Biochemist: The target is FlgN from Clostridiaceae, with this sequence: MDLKVLIDELIYASQKKEMNLKTLLDLTIAQKSFIKNGDLDKLATAISQKQSTIEKINQMDIDFLNGYNRLKRSLGVTSIEDIDVVKYPALKELKLNISNIMGLLKQIEEIDQNNTKNLKIDFEKVKMDMKKLKEKKQSTKIASSYTKKYAQVQGVFIDHK

The starting minibinder is: MKEKKLEKIMNKYKKRMSSKNYKRAKKLAKLFLKLFENDPDVSLETIVEAAIEMVLEKKLRLI

Modelled complex:
Amino acid sequence: MDLKVLIDELIYASQKKEMNLKTLLDLTIAQKSFIKNGDLDKLATAISQKQSTIEKINQMDIDFLNGYNRLKRSLGVTSIEDIDVVKYPALKELKLNISNIMGLLKQIEEIDQNNTKNLKIDFEKVKMDMKKLKEKKQSTKIASSYTKKYAQVQGVFIDHK
Amino acid sequence: MKEKKLEKIMNKYKKRMSSKNYKRAKKLAKLFLKLFENDPDVSLETIVEAAIEMVLEKKLRLI
Repeated sequence: MDLKVLIDELIYASQKKEMNLKTLLDLTIAQKSFIKNGDLDKLATAISQKQSTIEKINQMDIDFLNGYNRLKRSLGVTSIEDIDVVKYPALKELKLNISNIMGLLKQIEEIDQNNTKNLKIDFEKVKMDMKKLKEKKQSTKIASSYTKKYAQVQGVFIDHK
Repeated sequence: MKEKKLEKIMNKYKKRMSSKNYKRAKKLAKLFLKLFENDPDVSLETIVEAAIEMVLEKKLRLI
């Protein structure tokens, strides 16, 4: 196989991966806002779009890893950092793209961890509220019929809580 | 898979809410299923009930 063709294919693949990671980052940032504002519909859409983008990235990673291992084998190296970029100048762009990809992954992970934390906090609040409502409903079943604040006949009772 | 069991539990609530709210609650329940997939203390029933409660209040009371 022509080594220059392999390098060019890896550069193209890394560019496409970087583009999809930028999309994933944008969705992850938007998800943060939707969690804060309680926008369920937009949150659900963002989650679906993130999953689709992740599936694309996972498929790219399979092919990229195969090509990357072939490159290392053809050059007799165990790491891309050992490659002489004077002899293979196109590898400068590949190295830069990989560095940019790693930076994007770090940003996405940090924001996603915070988004996950905030969703779990909201879930626990709802779970606690449901427990309190069940306990109150059981203990005030008859009382709420007679102790409504407005004390008017014909169902104009309001729970005094 | 757990998604099929989640759907079975969700069906108990299908007639108790509007079709729009049911679809929203199901999407939210699937989110929580993935969020808590490695947490053995969170049951599928709790996930479904929390998702329904959040949708019926019509606002996520986040943060």

Structural biologist: All structures and binding effects here are computational predictions, with no experimental measurements behind them.

Biochemist: Take F32L, in the binder's second helix, where F32 rests against target F123. What happens?

Structural biologist: Predicted affinity falls. Leucine still reaches F123, but the binder shifts, its I47 leaves F123 and its E53 leaves target M130. The aromatic ring probably helps seat the binder.

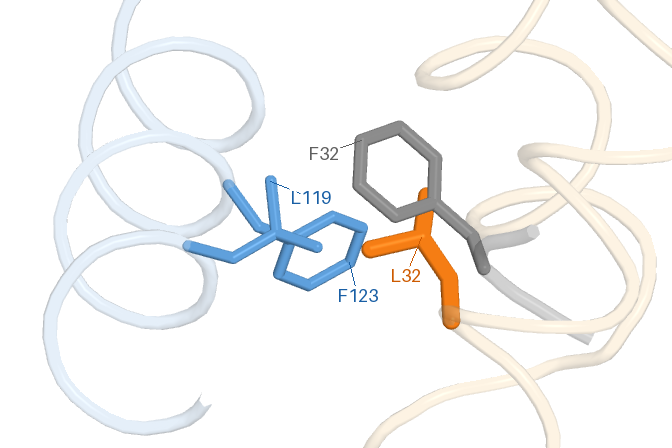
F32L near target L119 and F123, with the old side chain in gray, the new one in orange and target residues in blue. In every panel, a dashed line is a polar contact in that particular model; the text goes by what most predictions agree on, which may be fewer bonds.

Biochemist: Binder I47, in the third helix, also touches target F123. What about I47L?

Structural biologist: It is predicted to be neutral. Leucine keeps the contact, as suits a nonpolar residue of the same size. The starting sequence remains the baseline.

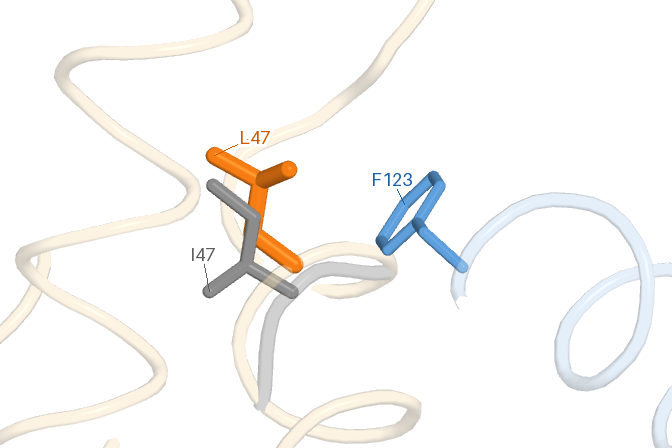
I47L beside target F123.

Biochemist: One turn along, binder A50 lies against that same target ring. How does A50S fare?

Structural biologist: Predicted binding is reduced. No reliable pose emerges, so I can't describe new contacts, but a hydroxyl may be costly to bury against phenylalanine.

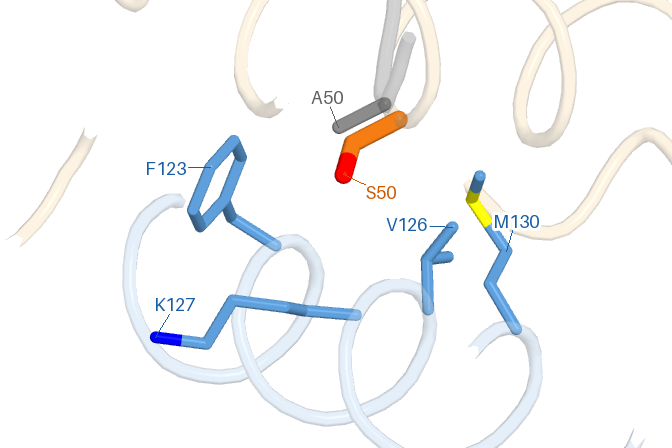
A50S with target F123, V126, K127 and M130.

Biochemist: And A50E, putting a carboxylate where alanine meets target F123?

Structural biologist: Predicted affinity is much lower. The pose is again uncertain. Burying a charge generally costs more than burying a hydroxyl, which could explain the larger drop.

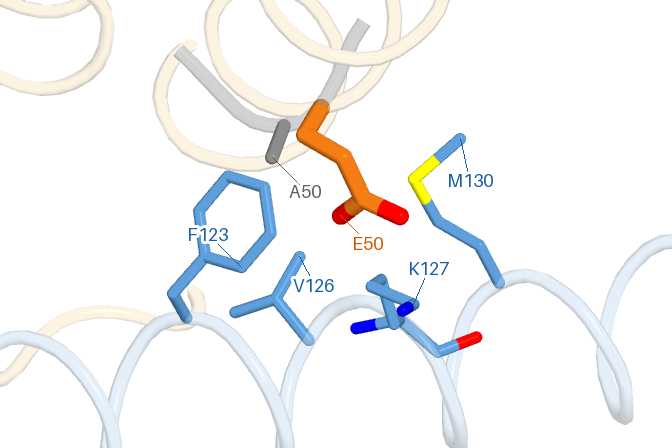
A50E with target F123, V126, K127 and M130.

Biochemist: What if that alanine against target F123 is replaced by a branched hydrocarbon, A50I?

Structural biologist: The modelled interaction gets stronger, and this design becomes the baseline. Isoleucine touches F123 and extends to target V126 and K127, while the binder shifts and its K27 leaves target A44. The site apparently has spare room, provided the occupant is nonpolar.

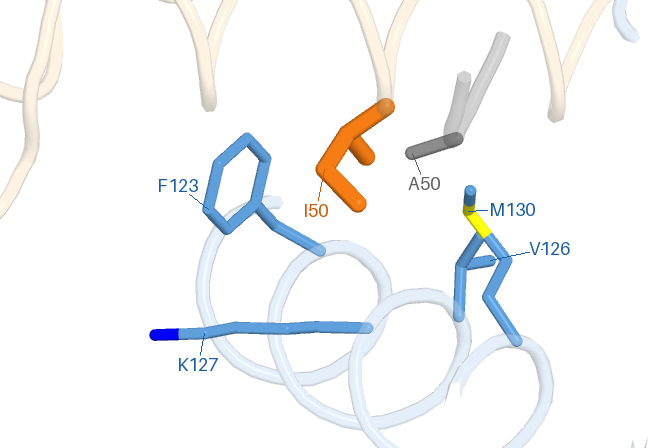
A50I with target F123, V126, K127 and M130.

Biochemist: Back to binder F32 and its contact with target F123. What does F32N do?

Structural biologist: It is predicted to be deleterious. Asparagine still touches F123, and in a shifted pose binder M54 gains that ring too, while binder L60 gains target G38 and L43. Those additions evidently don't compensate for trading a large aromatic face for a small amide.

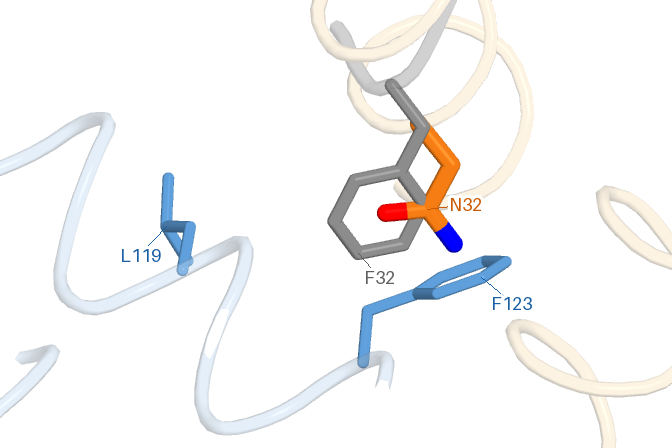
F32N near target L119 and F123.

Biochemist: Binder F36, in the second helix, lies against target K120 and F123. How does F36Y compare?

Structural biologist: Predicted affinity rises, so the baseline now carries A50I and F36Y. Tyrosine keeps both contacts and hydrogen-bonds to target E124. The pose adjusts, bringing binder M54 onto target F123 and binder L60 onto target G38 and L40. The likely advantage is a ring that preserves the packing while offering its hydroxyl to a polar neighbour.

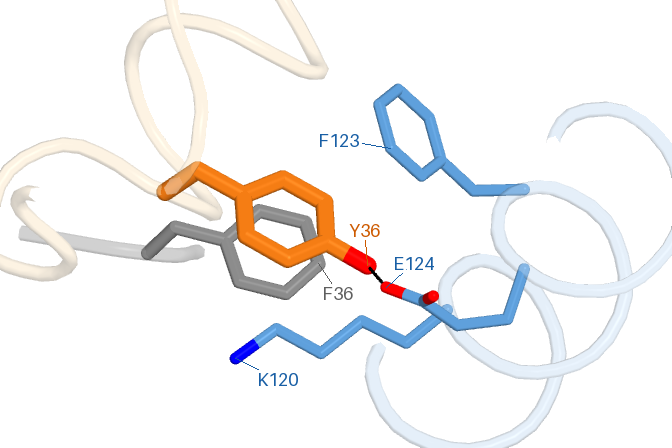
F36Y with target K120, F123 and E124.

Biochemist: And tyrosine in place of the binder isoleucine touching target F123, I47Y?

Structural biologist: Predicted affinity falls sharply. Tyrosine still meets F123, but binder L35 loses target L119, and binder Y36 trades its bond to target E124 for one to the backbone of target T116. Binder R16 and S18 also gain hydrogen bonds to target D159. Since leucine is tolerated here, I suspect the bulkier, more polar tyrosine disturbs the surrounding packing.

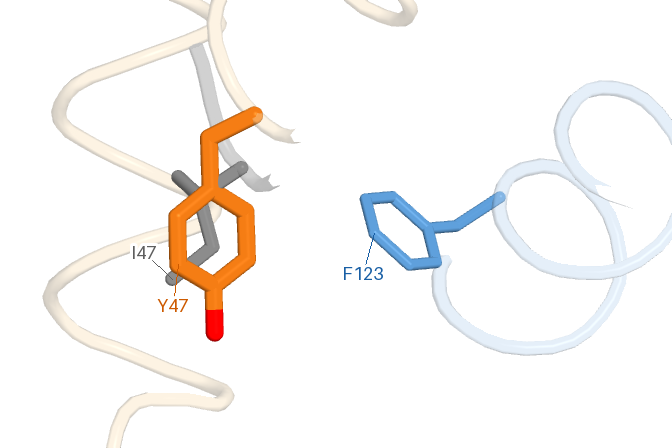
I47Y beside target F123.

Biochemist: Binder Y13, in the first helix, has no consistent contact with the target. What follows from Y13T?

Structural biologist: Predicted binding is essentially unchanged, and the baseline stands. Threonine makes no lasting contact either, which probably explains the indifference. A salt bridge between binder R61 and target D122 disappears at no apparent cost.

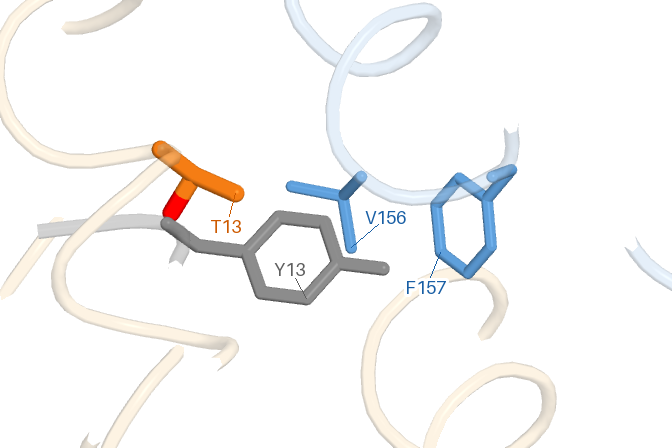
Y13T with target V156 and F157.

Biochemist: Binder K59, in the loop after the third helix, only grazes target V126 and D129. What about K59R?

Structural biologist: Predicted affinity stays about level, so it isn't kept. In a shifted pose, arginine lies against V126 and forms a salt bridge with D129, while binder R61 loses its bridge to target D122. One ion pair may simply offset the other.

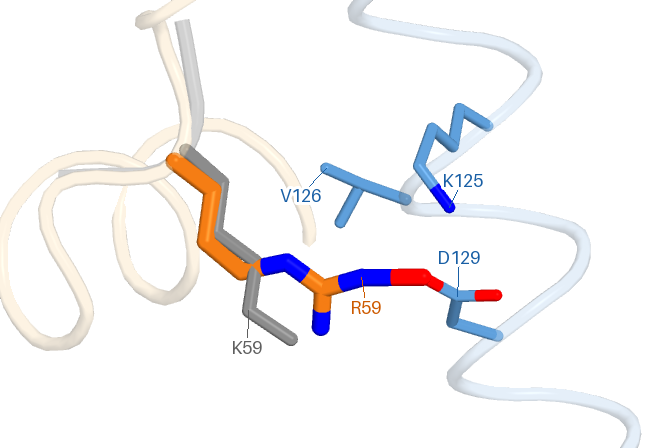
K59R with target K125, V126 and D129.

Biochemist: Binder Y36 touches target K120 and F123 and hydrogen-bonds to E124. How does Y36D fare?

Structural biologist: The modelled interaction gets much weaker. Aspartate forms salt bridges with target K120 and K127 and still touches F123, but sits near the like charge of E124. The binder moves: its V42 and I47 leave F123 and its E53 leaves target V126, although its V42 and I50 pick up target K127 and M130, respectively. The ion pairs seem a poor exchange for the ring that phenylalanine and tyrosine both supply.

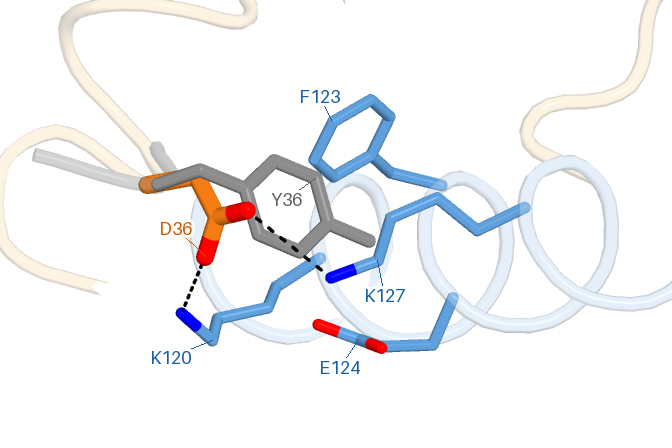
Y36D with target K120, F123, E124 and K127, the old binder overlaid on the new pose.

Biochemist: In this baseline, binder F32 contacts both target L119 and F123. What does F32I give?

Structural biologist: Predicted binding is greatly reduced, and the binder has no dependable placement to inspect. Leucine, asparagine and isoleucine all fall short here, suggesting that the flat aromatic shape matters beyond hydrophobicity alone.

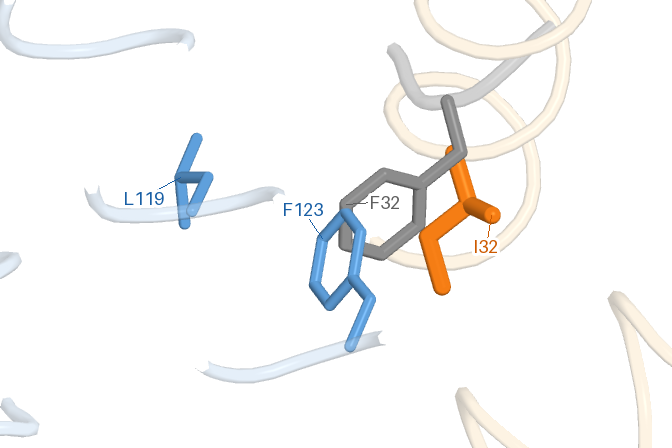
F32I near target L119 and F123.

Biochemist: Binder E49, in the third helix, just brushes target M130. And E49D?

Structural biologist: That replacement is predicted to be neutral, leaving the baseline as it is. Aspartate keeps the charge and the marginal contact, so presumably little is at stake. The bridge from binder R61 to target D122 drops out again.

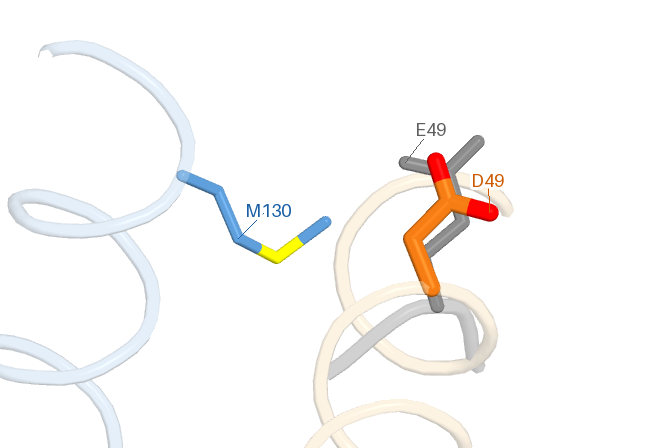
E49D near target M130.

Biochemist: Binder K27, in the second helix, makes only glancing contact with target A44 and S48. What happens with K27F?

Structural biologist: Predicted affinity is higher, and K27F joins the baseline. Phenylalanine settles against target L43, A44 and I47, although binder L60 and R61 both lose target D122. That nonpolar patch probably suits a ring better than a flexible, charged lysine.

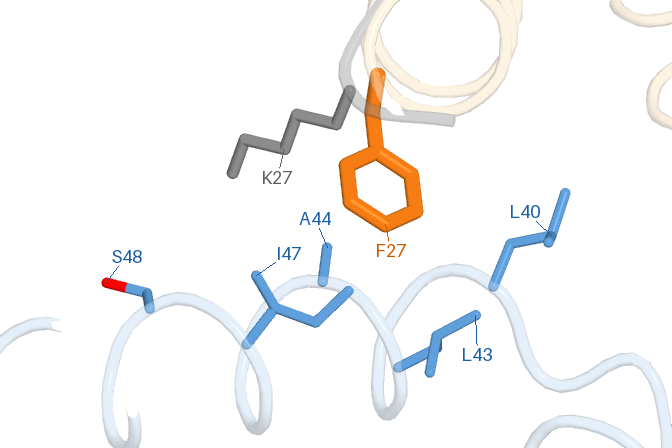
K27F with target L40, L43, A44, I47 and S48.

Biochemist: Binder M54, in the third helix, touches target D122 and V126. How does M54I compare?

Structural biologist: The modelled interaction is about as strong as before, so methionine stays. Isoleucine keeps V126 but not D122, and binder F32 loses target L119 as the pose shifts. Nonpolar contact with V126 may be enough at this position.

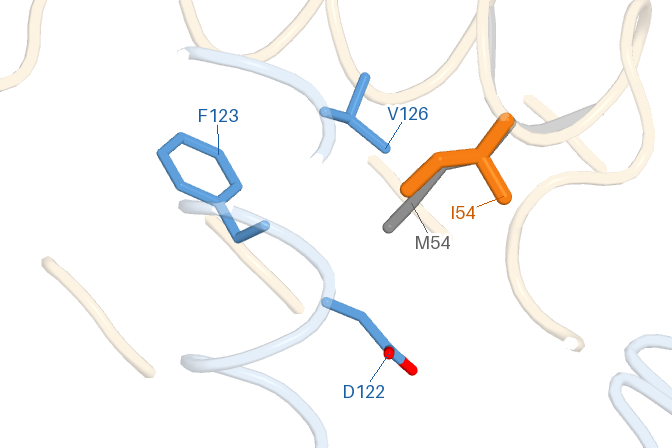
M54I with target D122, F123 and V126.

Biochemist: Binder R24, in the second helix, forms a salt bridge with target D41. What does R24F do?

Structural biologist: It is predicted to be strongly deleterious. Phenylalanine reaches target L40 and L43, but the bridge is gone and the binder shifts. Binder F27, L28 and L31 lose target A44, L40 and I47, respectively. The arginine may hold this part of the helix in register for its neighbours.

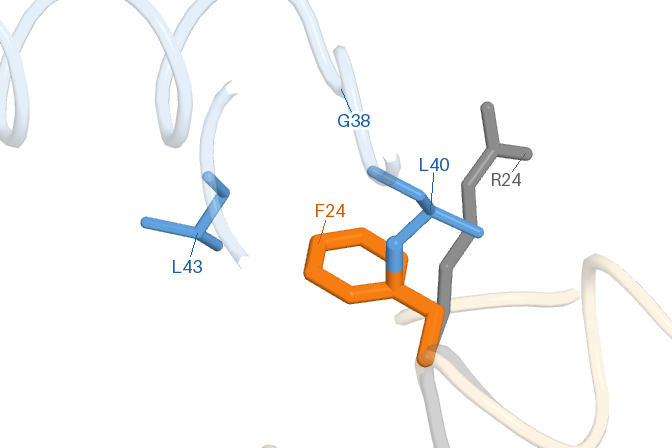
R24F with target G38, L40 and L43, the old binder overlaid on the new pose.

Biochemist: Which design is best overall?

Structural biologist: The one carrying K27F, F36Y and A50I. Its predicted affinity is much higher than the starting binder's, and its interface is modelled with confidence. Its sequence is: MKEKKLEKIMNKYKKRMSSKNYKRAKFLAKLFLKLYENDPDVSLETIVEIAIEMVLEKKLRLI

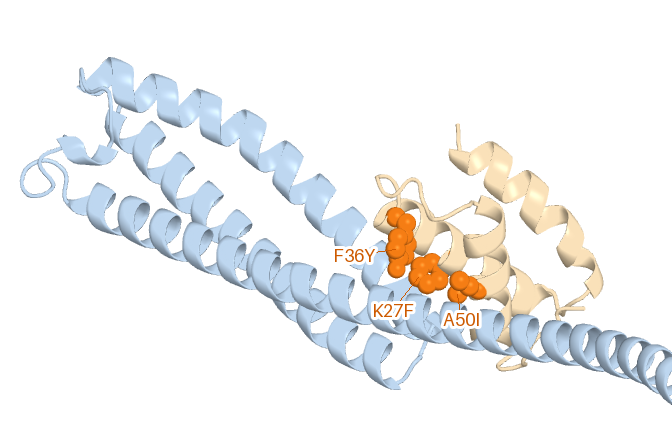
The final complex, with the target in pale blue, the binder in pale orange and side chains that differ from the start as orange spheres.

Biochemist: So what does this target want from a binder?

Structural biologist: The predictions favor a nonpolar enclosure around target F123. On the binder, that means phenylalanine at 32, an aromatic at 36, preferably tyrosine to reach target E124, isoleucine or leucine at 47, and isoleucine at 50. Methionine or isoleucine at binder 54 covers target V126.

They also favor covering the patch formed by target L40, L43, A44 and I47, using binder F27 alongside L28 and L31, with binder R24 paired to target D41. Binder positions 13, 49 and 59 tolerate the replacements tried, without gain.

On the binder, they argue against polar or charged residues at 50, tyrosine at 47, losing the rings at 32 or 36, and trading the arginine at 24 for phenylalanine. New contacts, even salt bridges, bring no predicted benefit in these designs when the packing around target F123 comes apart.